Q: What is the target, and where does the binder sit?

A: It is a Klebsiella pneumoniae glycosyltransferase. A 63-residue minibinder lays its helix against a target helix and pairs its third strand with a target strand. Both structures and binding outcomes are predictions, with no measurements behind them.

Q: We start from these sequences.

Target: MKNEIIILTRSLPMHNIGGMEVVCWDLCCALANKGYQITVLTTVLPEGARYDNIHGHLKVVPISNTIAGKYNKAWWVGTAEYLRSNMGKNIHAVISISAAGFSCLKYKNNFKNTKFIRQAHGTSYYEFF

Binder: MEIIVKRFTEDKTKEITIPEPDFSSLSDPASPRKIITGLLLFVIEKLLRSDSSVDDIEIRIRD

Predicted structure:
Amino acid sequence: MKNEIIILTRSLPMHNIGGMEVVCWDLCCALANKGYQITVLTTVLPEGARYDNIHGHLKVVPISNTIAGKYNKAWWVGTAEYLRSNMGKNIHAVISISAAGFSCLKYKNNFKNTKFIRQAHGTSYYEFF
Amino acid sequence: MEIIVKRFTEDKTKEITIPEPDFSSLSDPASPRKIITGLLLFVIEKLLRSDSSVDDIEIRIRD
């Protein structure tokens, strides 16, 4: 019944920045292939960026006025606004890749049946900040 | 390799230790990304199917 998942990450492989972006993308695709409705909030994409939408199960939403791969004011404001505008919808989970979703945590009490998950890699603290 | 699930809104840390998954695609060189993705998918689906309310969870992969 409830299968929409919002995933927040500052970068994806389409940004052409190395690192764990491929793991995040592979996870998004795997969840979409299982029938979840995946919305990925990310920073501005290069013009002409393309991706497989997994038969409409996967949607990438670049946040306006962000800088590719970076957390700026527009990122924090825009991601919080996106989540606020989705209040009242049946969101199964909000997944923050590292710190990407921290501005959304203030709304967790407004989403009664939504799981808020932070995903980190390794034991390094700077991956959270 | 362990996946540690931590709930931030409770005073107790709940840890889920996932045994090494069977990456039976032995014809492909196992990459750290593929292994990590499989473990993350498994943990996330378990959490999504849980009937318990979960406020804050950190999934951390420890070597």

What does L41→I/E45→D in the binder helix do?

A: Predicted affinity holds level. I41 keeps target L27 and A30 but loses L31 and K34. The shorter D45 preserves the salt bridge to target K34 and adds a hydrogen bond to Y36, perhaps compensating. The starting design remains the current lead.

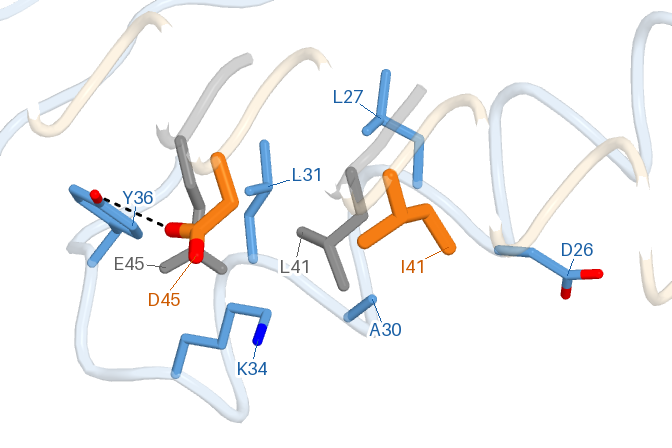
L41→I/E45→D near target L27, K34 and Y36, with old side chains gray, new ones orange and target residues blue. Only one of the repeated predictions is pictured each time, with dashes for its possible hydrogen bonds; some don't hold up in repeat predictions, and the text doesn't count them.

Q: And I36→N/L40→A/L41→I/S50→L?

A: This mutant underperforms in silico and has no reliable placement. Binder I36 originally grazes target V23 and L40 rests against Q119, so the helix may miss their nonpolar surface.

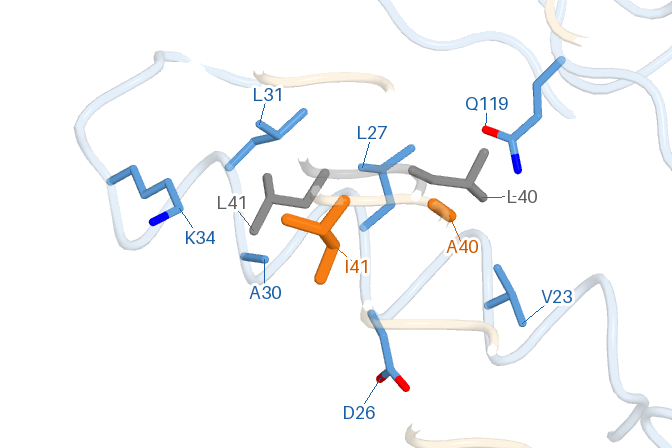
L41→I and L40→A near target L27 and Q119.

Q: What about R33→M/L40→N/E45→I/D55→P?

A: It is computed to be unfavorable, with an uncertain binding position. I45 cannot form E45's salt bridge to target K34, and N40 puts a polar group where leucine meets Q119, but no single cause is isolated.

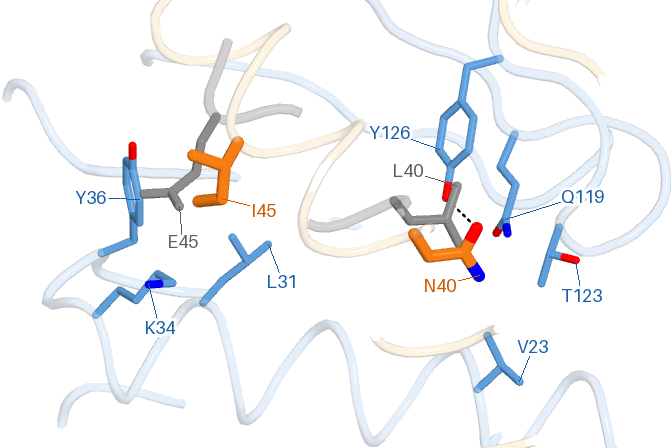
L40→N and E45→I near target K34 and Q119.

Q: How does L41→W/R60→V fare?

A: Predicted affinity falls, and the complex is poorly defined. Tryptophan may crowd L41's place among target L27, A30, L31 and K34, while valine may not reach R60's partner, target F128.

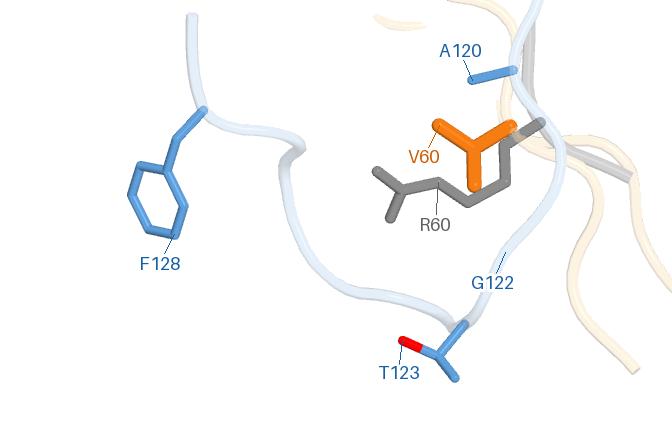
R60→V near target A120 and F128.

Q: And L40→I/L41→I/E45→Q/L47→Y?

A: The computed effect is neutral. Q45 gives up the salt bridge to target K34, and I41 loses L31 and K34. Possibly offsetting this, I40 retains target Q119, Y47 reaches K115 as well as I117, and the binder shifts to pair D55's backbone with target F116.

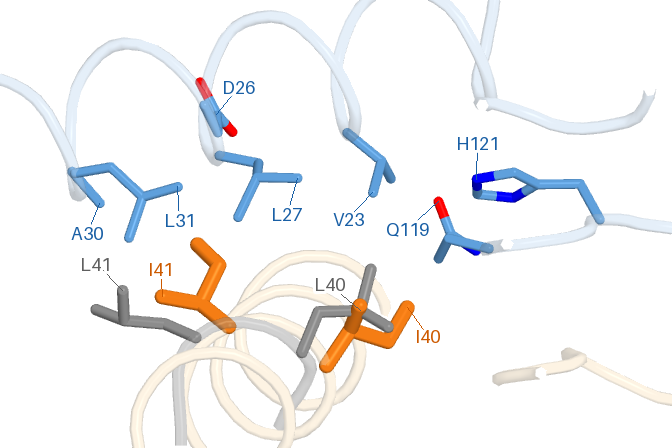
L41→I and L40→I near target L27, A30 and Q119.

Q: What comes of L41→D/V54→A/D55→S/I61→L?

A: A predicted loss, without a trustworthy structure of the complex. Aspartate puts a charge where leucine meets target L27, A30 and L31, plausibly a cost, though the accompanying replacements could contribute.

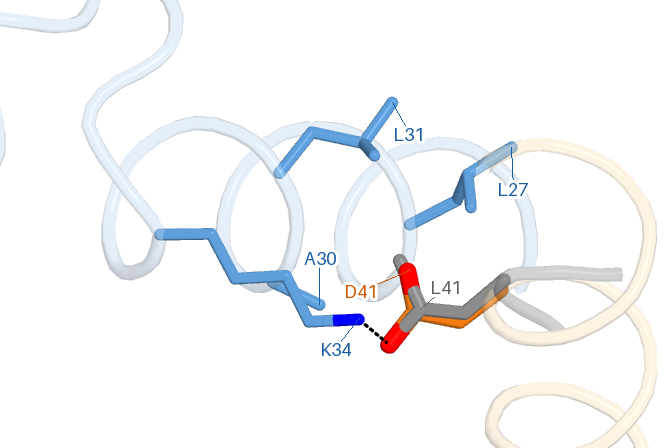
L41→D near target L27, A30 and L31.

Q: What about F8→A/L48→F/D56→A/I57→Y?

A: It performs like the current lead in silico. The larger F48 adds target A93 to I5, Y36 and H92 but drops the backbone hydrogen bond to H92, and A56 loses the K108 salt bridge. Y57 keeps pairing with target F116 and R118, since those bonds use only backbone atoms.

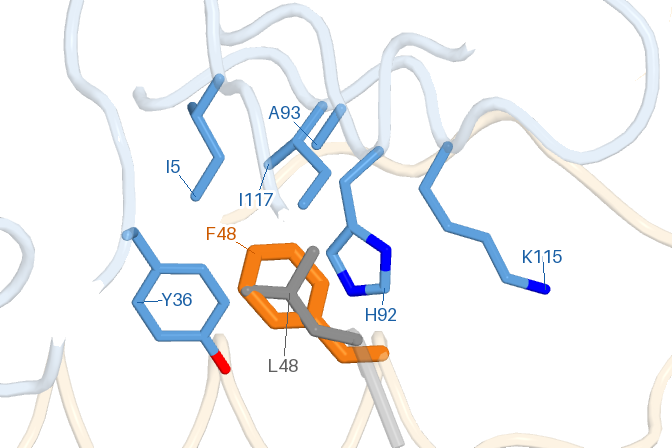
L48→F near target I5, Y36, H92 and A93.

Q: And L48→I/R60→E?

A: Predicted affinity scarcely moves. I48 keeps target Y36 but loses I5 and H92, and E60 leaves F128. Binder I57 and I61 gain contacts with target I117 and H121, respectively, which may balance this.

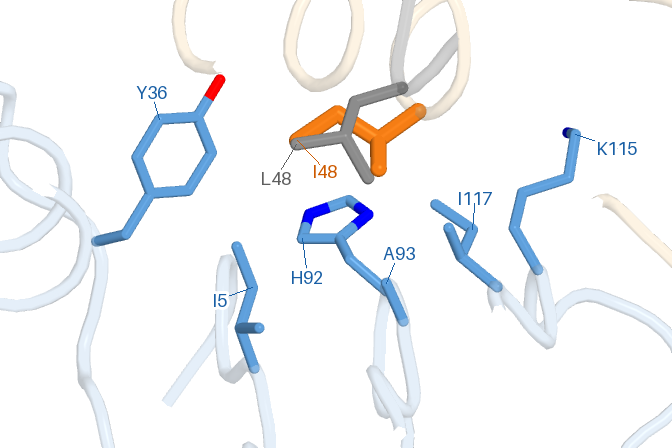
L48→I near target I5, Y36 and H92.

Q: How does D55→Q/E58→K do?

A: There is no predicted change. In the loop before the third strand, Q55 hydrogen-bonds to the backbone of target F111, T114 and F116. K58 reaches target F129 but turns the R118 salt bridge into a meeting of like charges, so the effects may cancel.

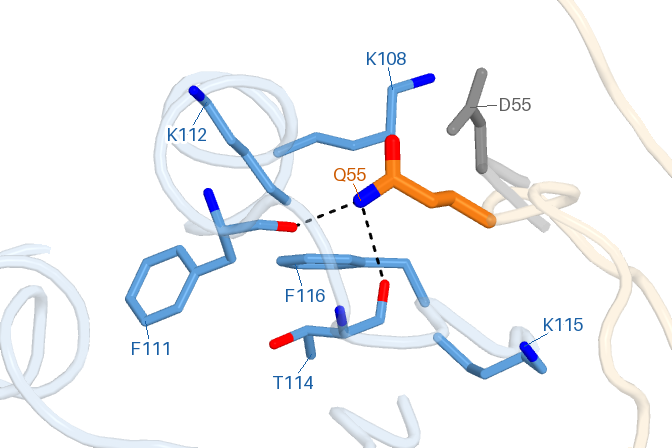
D55→Q near target F111, T114 and F116.

Q: And L41→M/L47→G?

A: The mutant is computed to be unfavorable, and its placement is unclear. Glycine removes the side chain touching target I117 and tends to loosen helices. Methionine's effect cannot be separated from that.

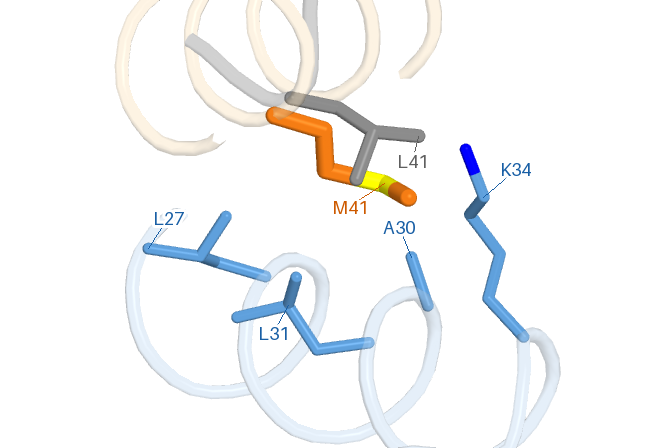
L41→M near target L27, L31 and K34.

Q: What does D28→N/T37→V/S50→D/D63→N do?

A: Predicted affinity rises, making this the current lead. V37 swaps threonine's hydroxyl for a methyl and touches nonpolar target V23 as well as D26, a plausible contributor. D50 keeps the backbone bond to target K115, while N28 and N63 make little or no contact. As the binder shifts, L40 reaches target L27 and D55 pairs with F116.

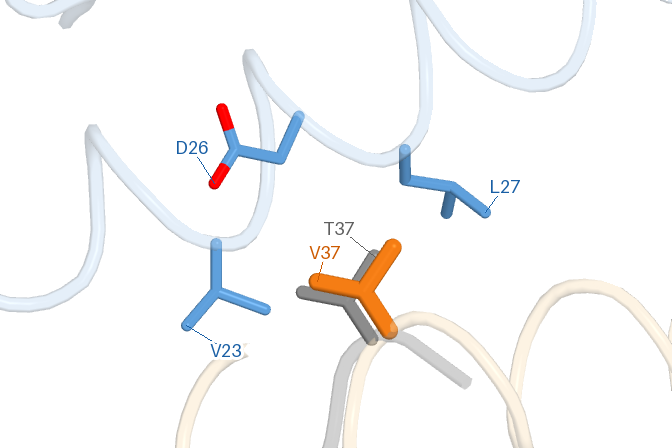
T37→V near target V23 and D26.

Q: What about I36→L/D55→N?

A: A large predicted gain, and both replacements are carried forward. L36 settles against target V23, which isoleucine only skims. N55 keeps the backbone pairing with target F116, adds hydrogen bonds to K115 and the K112 backbone, and nestles against T114 and K115. Unlike aspartate, its amide can donate hydrogen bonds, which probably suits this loop. Binder D56 also takes over the target R118 salt bridge from E58.

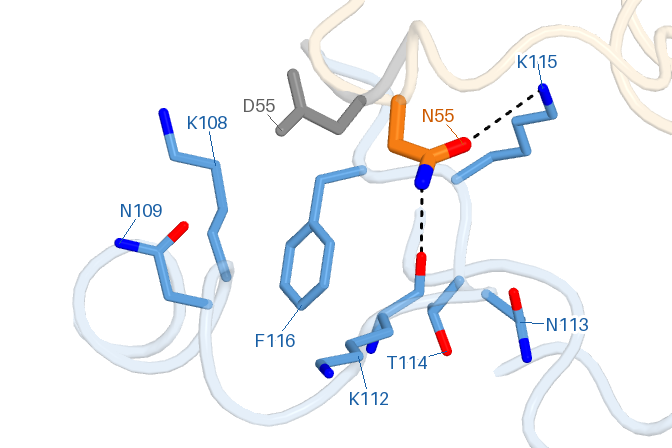
D55→N near target K112, T114, K115 and F116.

Q: And L41→V/L48→A/D56→N/I61→V?

A: Predicted affinity falls sharply. V41 loses target A30, A48 loses Y36 and V61 loses Q119. Uncharged N56 forfeits the salt bridges to target K108 and R118, although E58 regains the latter. The losses probably add up.

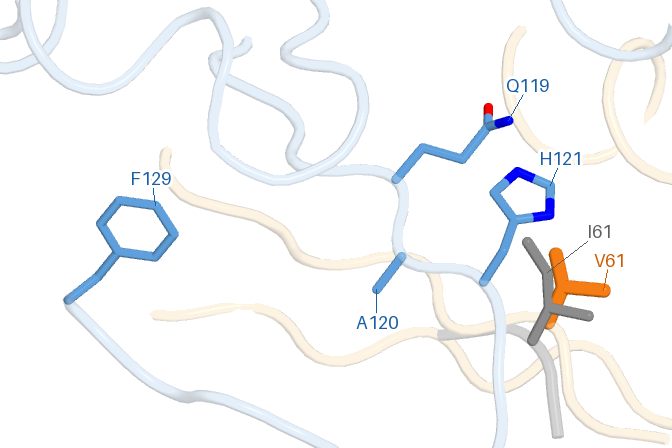
I61→V near target Q119, A120 and H121.

Q: How does L36→I/L40→I/R60→F/N63→T fare?

A: It underperforms the current lead in silico. F60 spreads over target A120, G122, S124 and Y125, and I40 keeps leucine's partners, but I36 withdraws from target V23. That retreat may matter, though the contacts do not settle the cause.

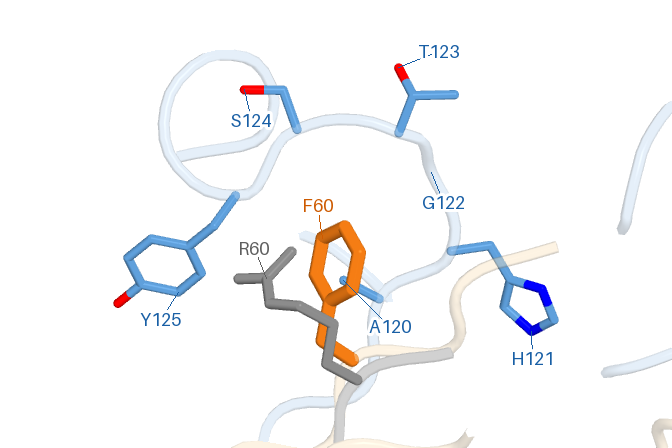
R60→F near target A120, G122, S124 and Y125.

Q: What comes of L41→A/L47→V?

A: This is computed to be favorable and becomes the current lead. A41 only brushes the target helix, while binder I44 gains target L31. V47 sits against target K115 and I117, which leucine by now merely skims. Smaller side chains may let the helix seat better, but neither replacement is tested alone.

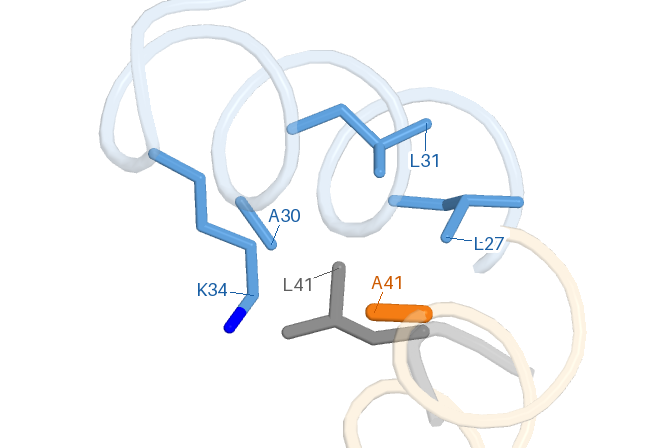
L41→A near target L27, L31 and K34.

Q: And I59→A/R60→H?

A: The predicted loss is large. A59 keeps its backbone bonds to target R118 and A120 but no longer covers I117, while H60 leans on A120. Binder N55 loses its hydrogen bond to target K115, and D56 its salt bridge to R118. Strand pairing seems to need nonpolar support.

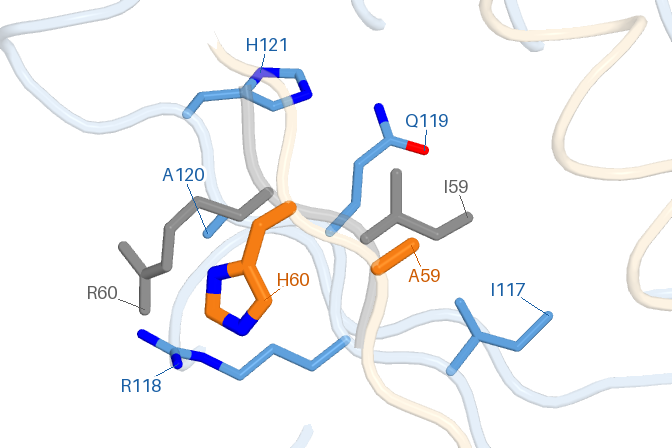
R60→H and I59→A near target I117, R118 and A120.

Q: Which design is best overall?

A: The one carrying D28→N/I36→L/T37→V/L41→A/L47→V/S50→D/D55→N/D63→N, which far outperforms the start in silico and has a confidently modelled interface.

Final binder: MEIIVKRFTEDKTKEITIPEPDFSSLSNPASPRKILVGLLAFVIEKVLRDDSSVNDIEIRIRN

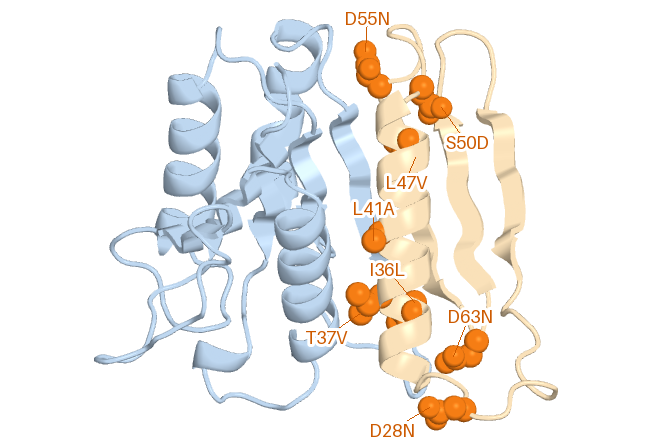
The final complex, with the target pale blue, the binder pale orange and side chains that differ from the start as orange spheres.

Q: What does this target want from a binder?

A: The predictions favor a nonpolar helix face of modest bulk: binder L36 and V37 at target V23, L40 and I44 at L27, V47 at K115 and I117, and L48 at Y36 and H92. Alanine suffices at binder position 41, at least alongside V47. Binder E45 complements target K34, though its charge can be spared in some combinations.

They also favor a binder strand paired along target F116 to G122, with I57 and I59 covering I117 and I61 against H121. Leading into it, binder N55 offers an amide to the target loop, and D56 an acid to K108 and R118.

They disfavor mutants with tryptophan or aspartate at binder position 41, alanine or asparagine at 40, glycine at 47 or alanine at 59. Each comes with other replacements, so these cautions are inferences.